# Minibinder edits against a Mucilaginibacter CHC2 zinc finger protein

The starting design is a 92-residue helical minibinder that rests mainly on its third helix, against the strands and neighbouring loops of a CHC2 zinc finger domain-containing protein from Mucilaginibacter. Every structure and outcome here is a computed view of the interface, and none is a laboratory measurement.

Target sequence: MTILAGVITANFYMSVTSSNLVNLAAKYMILKESRRSLRGQCPFHEDAGESLMISPDKNIFKCFGCGKEGGPAEFKFAIEQLNKA

Starting design: SNAYNYSFEEAIALLKLIVEAVGDESVKVDEDFERRVREEHEFVLLEVINELERILKAHGLSIEEVKASDLSPELRRELKAEVRELYFIANQ

Co-folded model of the target and the binder:
Amino acid sequence: MTILAGVITANFYMSVTSSNLVNLAAKYMILKESRRSLRGQCPFHEDAGESLMISPDKNIFKCFGCGKEGGPAEFKFAIEQLNKA
Amino acid sequence: SNAYNYSFEEAIALLKLIVEAVGDESVKVDEDFERRVREEHEFVLLEVINELERILKAHGLSIEEVKASDLSPELRRELKAEVRELYFIANQ
């Protein structure tokens, strides 16, 4: 399910549509809405679940599977490492 | 019934029971986490506990008695997602 189709509060919707991290991450993974976050399959490791979470309000992510975390810069760095492999 | 049937202490105890049942090593319910949740995220905790109970009831399970042997892989992942959301919010 795309992140822009769900029923969400106005504040959460504004956070999702204005988040640099969400816009960046959406290029590489499918994000699903949750209560106050988004989640999806991590692009940085073989993820059997939906282990990567994003806070659009705080503009941060954490993968509970591989441990990668940070903001847009850290996400972009992790993507760049995949391209070098 | 109301949406929040549990005291904070009951909700934390149920959260610990769920974390143990799903076996999620990425989530630590320690004293610092409990303090942050009590101070800033009590409503999120109660919302997560209500959702966990809803999910478990849909599978014929009681949140007060759930254990690892009750959980299919799919149900385990669903419960993990809810617990991880609270943990993620509380550790920001």
């Amino acid at each position: 399910m795309t992140i822009l189709a769900g029923v969400i509060t106005a504040n959460f919707y504004m956070s999702v549509t204005s988040s640099n991290l969400v816009n960046l991450a959406a290029k590489y993974m499918i994000l699903k809405e949750s209560r106050r976050s988004l989640r999806g399959q991590c692009p940085f490791h073989e993820d059997a679940g939906e282990s990567l979470m994003i806070s659009p309000d705080k503009n941060i992510f954490k993968c509970f599977g591989c441990g990668k975390e940070g903001g847009p810069a850290e996400f972009k760095f992790a993507i760049e490492q995949l391209n070098k492999a | 019934s109301n949406a929040y049937n549990y005291s904070f202490e009951e909700a934390i105890a149920l959260l610990k029971l769920i974390v143990e049942a799903v076996g999620d090593e990425s989530v630590k319910v320690d004293e610092d986490f409990e303090r942050r949740v009590r101070e800033e995220h009590e409503f999120v905790l109660l919302e997560v506990i209500n959702e966990l109970e809803r999910i478990l009831k849909a599978h014929g399970l009681s949140i007060e008695e759930v254990k690892a042997s009750d959980l299919s892989p799919e149900l385990r992942r669903e419960l993990k997602a809810e617990v991880r959301e609270l943990y993620f919010i509380a550790n920001q």

The binder's Phe88 lies across the target's strands, while its Arg84, Tyr87 and Ser26 gather around target Phe64. Binder residues Glu47, Glu82 and Glu85 form salt bridges with target Arg35, and the terminal Gln92 reaches target Ser55, Lys58 and Ile60. Each variant is made from the incumbent, the best design so far, and compared with it. All edits are to the binder.

Variant 1. I89N replaces a helix 3 isoleucine that packs against target Arg36. Once the edit is in place, the binder is predicted to bind about as before, and the incumbent stays. Asn89 only grazes that arginine, which suggests that the hydrophobic contact contributes little.

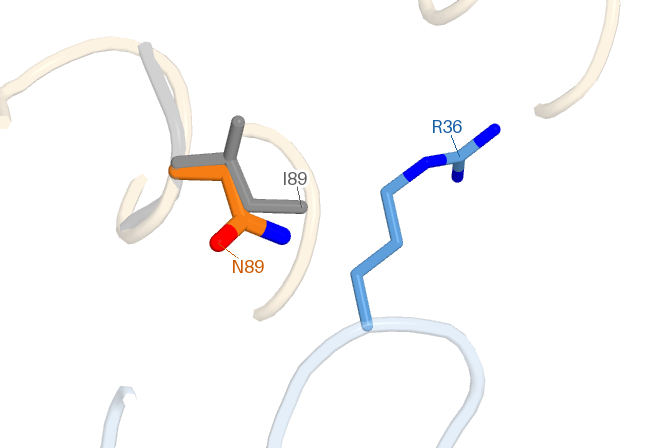
I89N beside target Arg36, with the old side chain in gray, the new one in orange and the target in blue. Only one of the repeated predictions is pictured each time, with dashes for its possible hydrogen bonds; the discussion ignores those that don't recur across predictions.

Variant 2. F88Y adds a hydroxyl to the helix 3 ring that contacts target Ser37, Met53 to Ser55, Ile60 to Lys62 and Phe64. With F88Y, the binder is predicted to bind far less tightly, so Phe88 stays. No reliable placement emerges for the complex. The largely nonpolar patch may lack room or a hydrogen-bond partner for the hydroxyl.

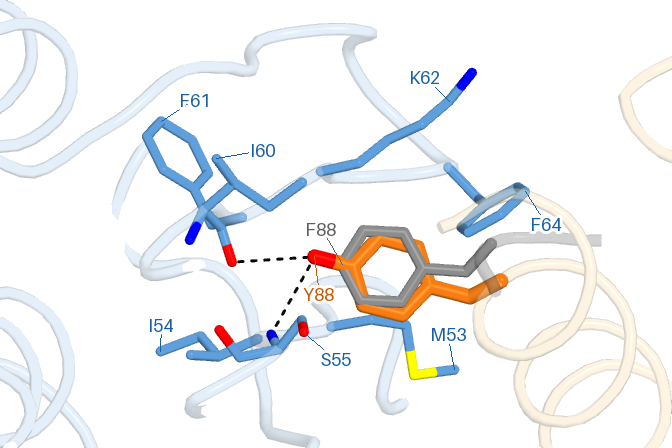
F88Y among target Met53, Ile54, Ser55, Ile60, Phe61, Lys62 and Phe64.

Variant 3. E82R reverses the charge of a helix 3 glutamate that pairs with target Arg35. In this variant, the modelled bond with the target is weaker than in the incumbent, and the edit is dropped. How the binder sits becomes uncertain. A likely cause is that repulsion between two arginines replaces a salt bridge.

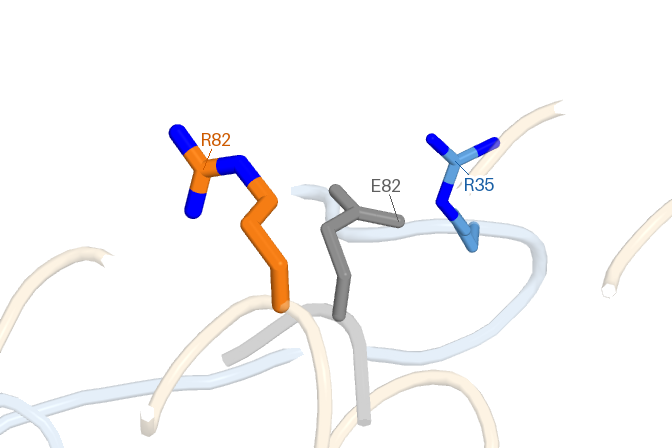
E82R next to target Arg35.

Variant 4. R84E reverses the charge of a helix 3 arginine that lies against target Met53 and Phe64. Once it is made, the binder is expected to bind much as before, leaving the incumbent in place. Glu84 retains only the Phe64 contact, and the binder's Glu85 loses its hydrogen bond to the backbone of target Arg35. A positive charge seems unnecessary at 84.

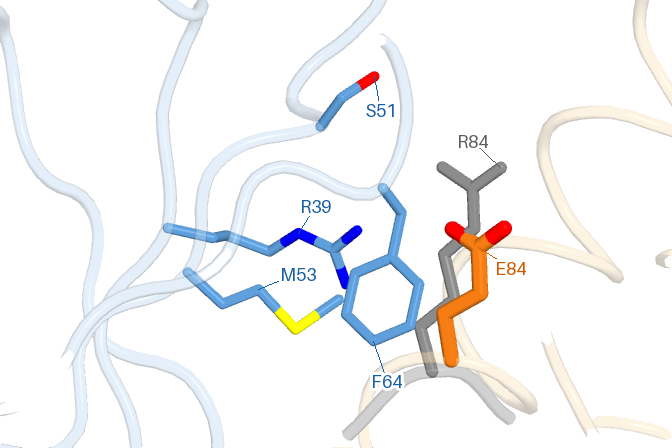
R84E with target Arg39, Ser51, Met53 and Phe64.

Variant 5. F88H puts histidine in place of the phenylalanine spanning the target's strands around Met53 and Ile60. With F88H, the binder appears in the prediction to bind far less tightly, and the edit is discarded. The complex has no dependable arrangement. Histidine is smaller than phenylalanine and tyrosine larger, but both are more polar, so this patch probably favors a wholly nonpolar ring.

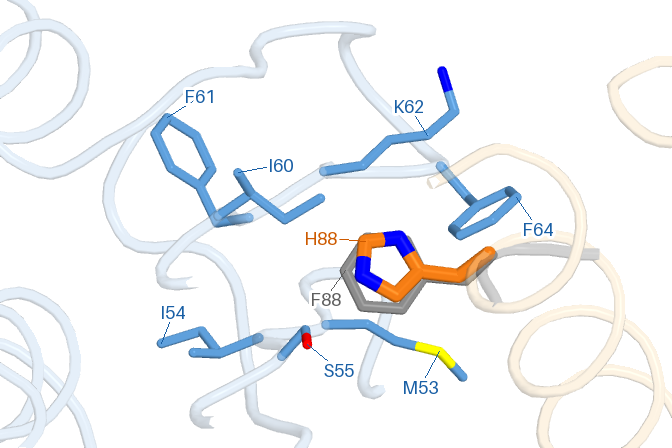
F88H, laid onto the earlier design's pose, with target Met53, Ile54, Ser55, Ile60, Phe61, Lys62 and Phe64.

Variant 6. V44D and E51K both alter helix 2, where Val44 has no lasting target contact and Glu51 just brushes target Arg35. The variant's computed bond is about as strong as the incumbent's, and neither edit is kept. Asp44 forms a salt bridge with target Arg36, to which the binder's His41 now hydrogen-bonds. Lys51 finds no steady partner, and Glu85 loses its salt bridge with target Arg35. The gains and losses may cancel.

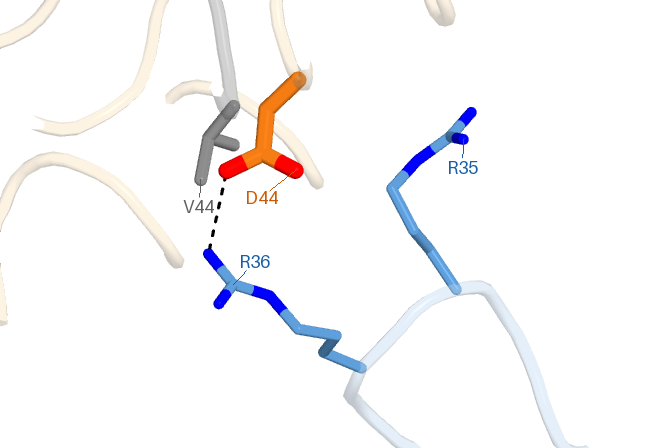
V44D near target Arg35 and Arg36.

Variant 7. E47Y exchanges the helix 2 glutamate that pairs with target Arg35 for an aromatic residue. Once the swap is made, the binder is predicted to bind far more loosely, so the incumbent stands. The binder cannot be placed with confidence. Tyrosine gives up the salt bridge, and its ring may crowd the target's arginine.

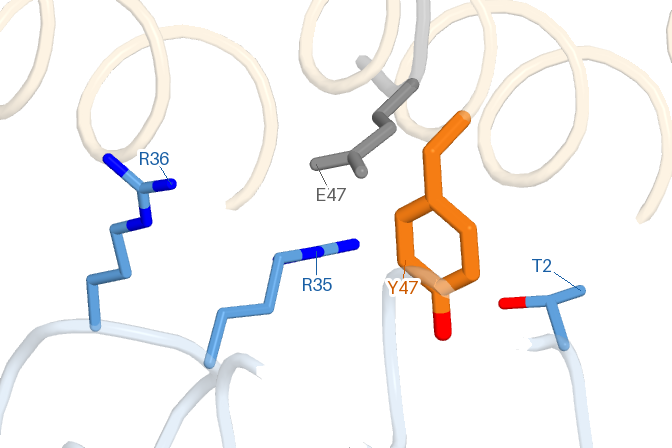
E47Y with target Thr2, Arg35 and Arg36.

Variant 8. E31A and F43Y change two helix 2 residues, neither in steady contact with the target. With both edits, the binder is predicted to bind more tightly, and this variant becomes the incumbent. Ala31 and Tyr43 make no lasting target contact either, so the contacts do not explain the gain. An effect on the binder's own fold is possible, but neither edit can be credited alone.

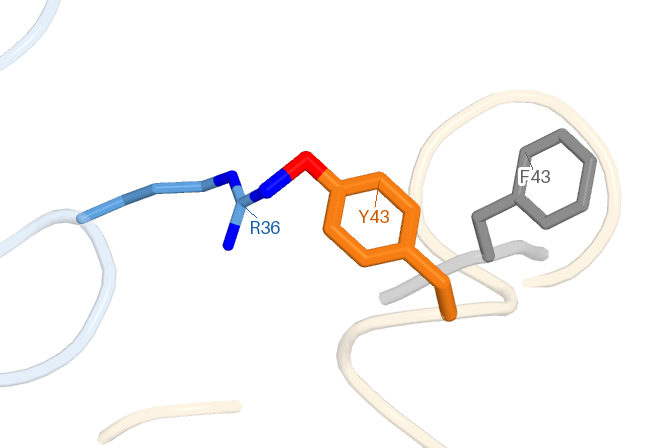
F43Y in the vicinity of target Arg36.

Variant 9. Y43V shrinks a residue with no steady target contact, and R84K shortens the side chain lying on target Met53 and Phe64. In this variant, the predicted bond is far weaker than in the incumbent, and both edits are dropped. No trustworthy complex emerges. The earlier tolerance of Glu84 casts some suspicion on Val43, which may support the helix poorly, but the two edits are not separated.

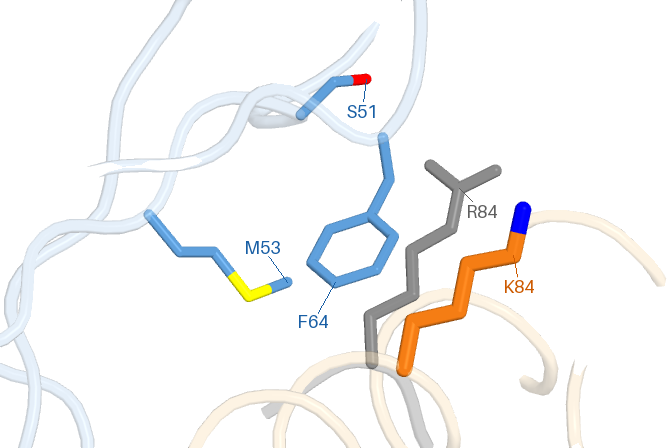
R84K beside target Ser51, Met53 and Phe64.

Variant 10. E47W puts tryptophan in place of the glutamate bridging from helix 2 to target Arg35. Once it is introduced, the binder is expected to bind far more loosely, and the incumbent is unchanged. As with tyrosine here, the binder's placement is unresolved. Excess bulk, loss of the charge, or both could be responsible.

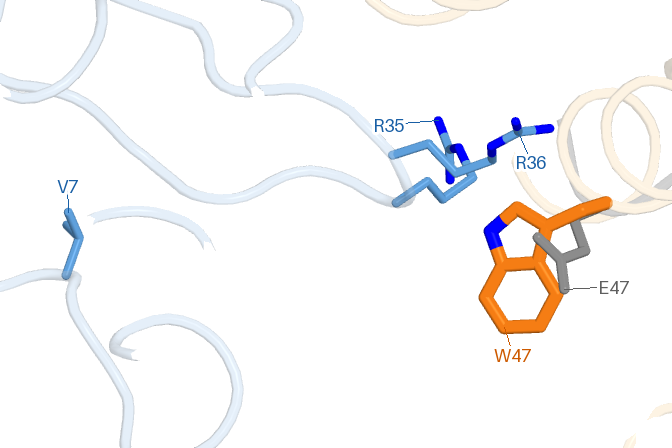
E47W with target Val7, Arg35 and Arg36.

Variant 11. V27F enlarges a loop valine that makes only glancing contact with target Phe64. With V27F, the binder appears in the model to bind less tightly, so Val27 stays. Phe27 makes no steady contact with the target. The larger ring may disturb its own loop while gaining no aromatic partner.

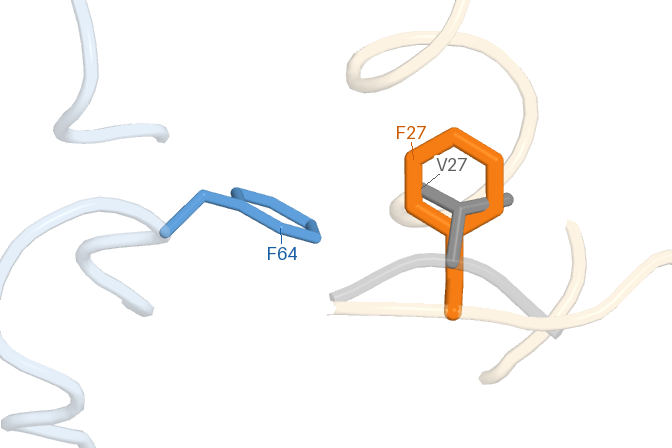
V27F near target Phe64.

Variant 12. E47S trims the glutamate that pairs with target Arg35 to a small, neutral residue. In the E47S variant, the computed bond is stronger than in the incumbent, and the edit is carried forward. Ser47 hydrogen-bonds to the same arginine. The binder's Ala81 gains a backbone hydrogen bond to target Arg39, while Glu85 loses one to target Ser37. A compact polar group may let the helices settle better, and the aromatics' poor showing now looks more like a matter of bulk than of charge.

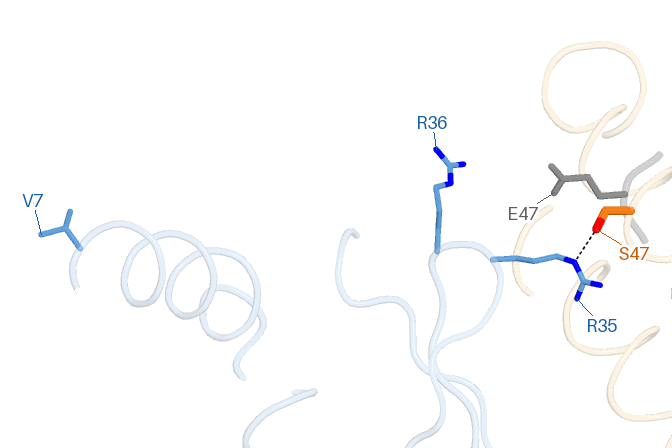
E47S with target Val7, Arg35 and Arg36.

Variant 13. V48Y enlarges a helix 2 valine that now rests against target Arg35. Once this edit is made, the binder is predicted to bind more loosely, and Val48 is retained. Tyr48 touches target Arg35 and Arg36, and Glu85 gains hydrogen bonds to the target backbone from Arg35 to Ser37. However, the binder's Arg77 leaves target Ala48, and both Ala81 and Glu82 lose their links to target Arg39. The ring seems to shift helix 3 away from more useful contacts.

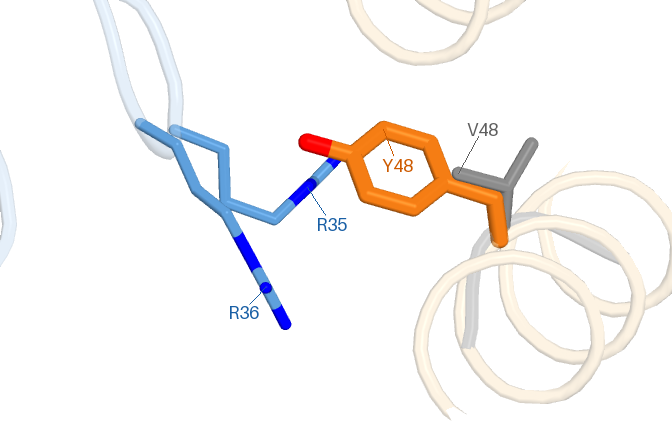
V48Y with target Arg35 and Arg36, the old binder laid onto the new pose.

Variant 14. S47T adds a methyl group to the serine that hydrogen-bonds to target Arg35. With S47T, the binder is modelled as binding less tightly, so Ser47 stays. Thr47 keeps the hydrogen bond, and the contacts offer no explanation. Branching close to the backbone may fit poorly in this helix or beside the target.

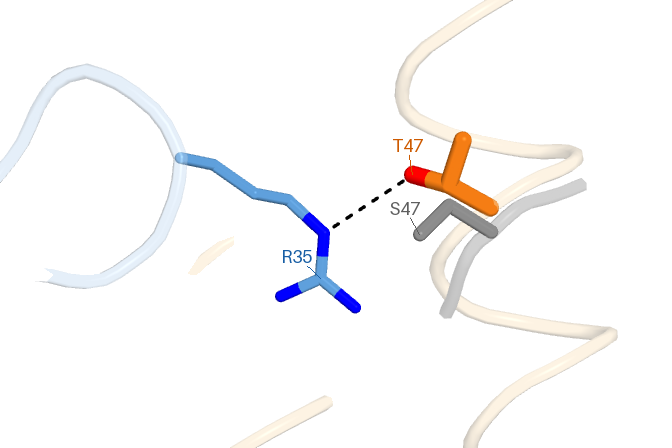
S47T next to target Arg35.

Variant 15. Q92L replaces the terminal glutamine, which hydrogen-bonds to target Ser55 and lies against Ser55, Lys58 and Ile60. In the Q92L variant, the predicted bond is stronger than in the incumbent, which it replaces. Leu92 keeps the packing without the hydrogen bond, and the binder's Phe88 loses touch with target Phe61. Leucine probably suits the nonpolar surface of the isoleucine and the lysine's carbon chain better than an amide does.

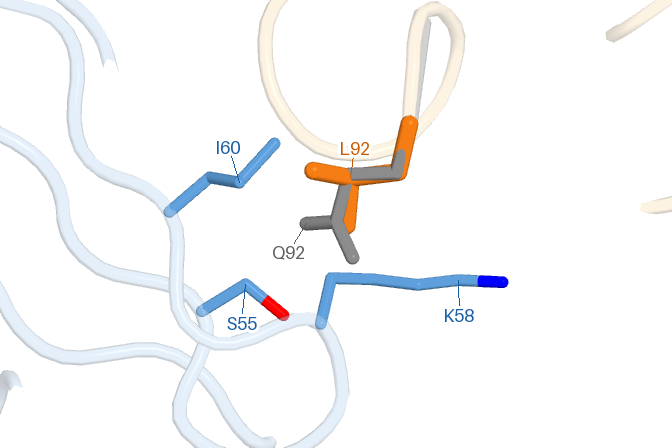
Q92L against target Ser55, Lys58 and Ile60.

Variant 16. A13R places a long, charged side chain on helix 1, where alanine has no steady target contact. Once it is in place, the binder is expected to bind about as before, and the incumbent remains. Arg13 does not engage the target either, consistent with a position away from the interface.

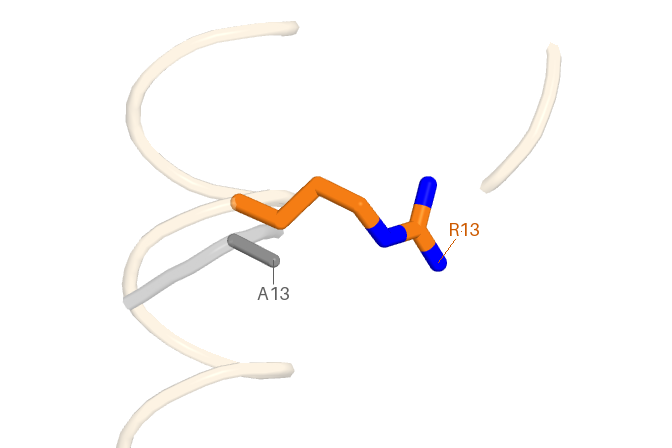
A13R, with no target residue close enough to be drawn.

Variant 17. S26F replaces a loop serine that by now only skims target Phe64. With S26F, the binder is predicted to bind far less tightly, and the edit is discarded. Phe26 does pack against that ring, and the binder's Arg84 regains contact with target Met53. These additions do not account for the drop, though strain in the binder's loop might.

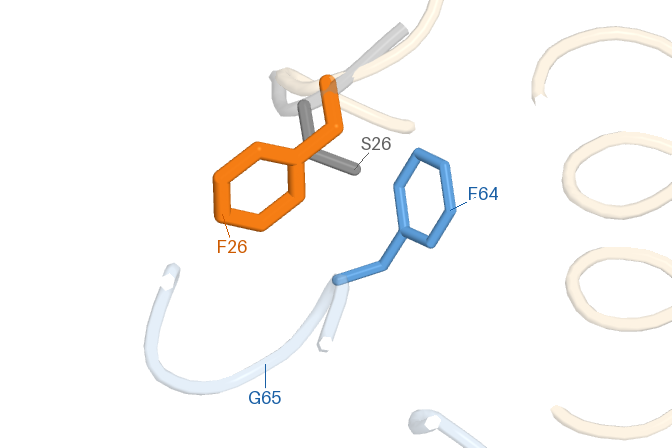
S26F beside target Phe64 and Gly65.

Variant 18. E85Q neutralizes a helix 3 glutamate that hydrogen-bonds to target Ser34, touches Met53 and forms salt bridges with Arg35 and Arg39. In this variant, the modelled bond is weaker than in the incumbent, so Glu85 stays. Gln85 hydrogen-bonds to target Ser34, Arg35 and Ser37, but loses the salt bridges and the Met53 contact. Neutral hydrogen bonds apparently cannot replace a negative charge between these arginines.

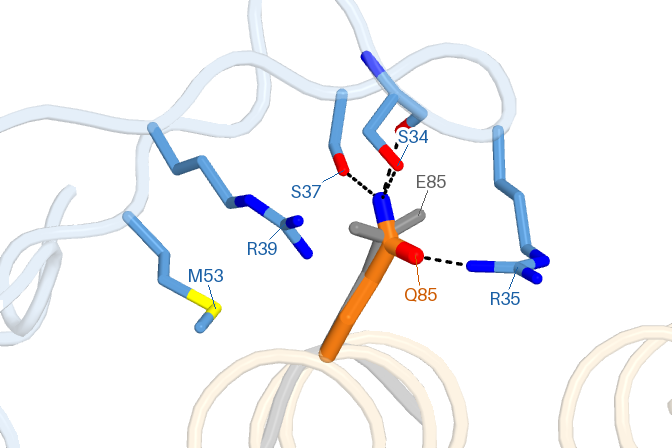
E85Q among target Ser34, Arg35, Ser37, Arg39 and Met53.

Variant 19. E82D shortens the glutamate paired with target Arg35 and Arg39, while R84I replaces the arginine that hydrogen-bonds to target Ser51 and lies on Phe64. Once both are made, the binder is predicted to bind far more loosely, and neither is kept. Asp82 retains the salt bridges, and the binder's Glu51 gains one with target Arg35. Ile84 packs against target Ser51, Met53 and Phe64 without the hydrogen bond. The contacts leave so large a drop unexplained. Both new residues favor helices less, but neither is tested alone.

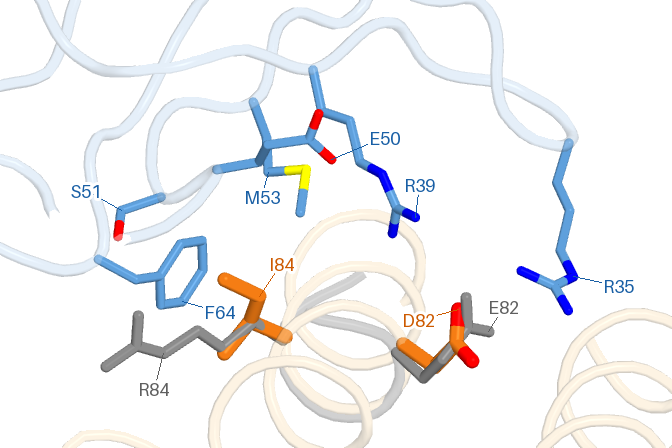
R84I and E82D with target Arg35, Arg39, Glu50, Ser51, Met53 and Phe64.

The best design overall is variant 15, which carries E31A, F43Y, E47S and Q92L. It is predicted to bind far more tightly than the starting design, and its interface is modelled with confidence.

Final design: SNAYNYSFEEAIALLKLIVEAVGDESVKVDADFERRVREEHEYVLLSVINELERILKAHGLSIEEVKASDLSPELRRELKAEVRELYFIANL

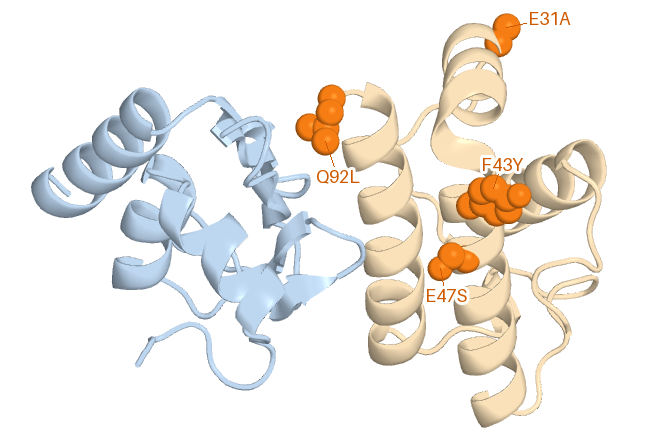
The whole final complex, with the target in pale blue, the binder in pale orange and the side chains that differ from the start as orange spheres.

The predictions favor a binder that covers the target's strands with nonpolar side chains and meets its arginines with acidic ones. On the strands, that means phenylalanine at binder position 88, over target Met53, Ile54 and Phe64, and leucine at 92, against target Lys58 and Ile60. The binder's Arg84 and Tyr87 flank target Phe64, although 84 tolerates glutamate in the starting design. Glutamates at 82 and 85 pair with target Arg35 and Arg39. Helix 2 does best approaching target Arg35 with compact side chains, serine at 47 and valine at 48. Ala31 and Tyr43 are favored as a pair, without steady target contact.

The predictions argue against polar rings at 88, a positive charge at 82, a neutral amide at 85, threonine at 47, and aromatic bulk at 26, 27, 47 or 48. Pairing Val43 with Lys84, or Asp82 with Ile84, also fares badly. Extra contacts alone are a poor guide on this target, since several variants gain them with no gain in predicted binding.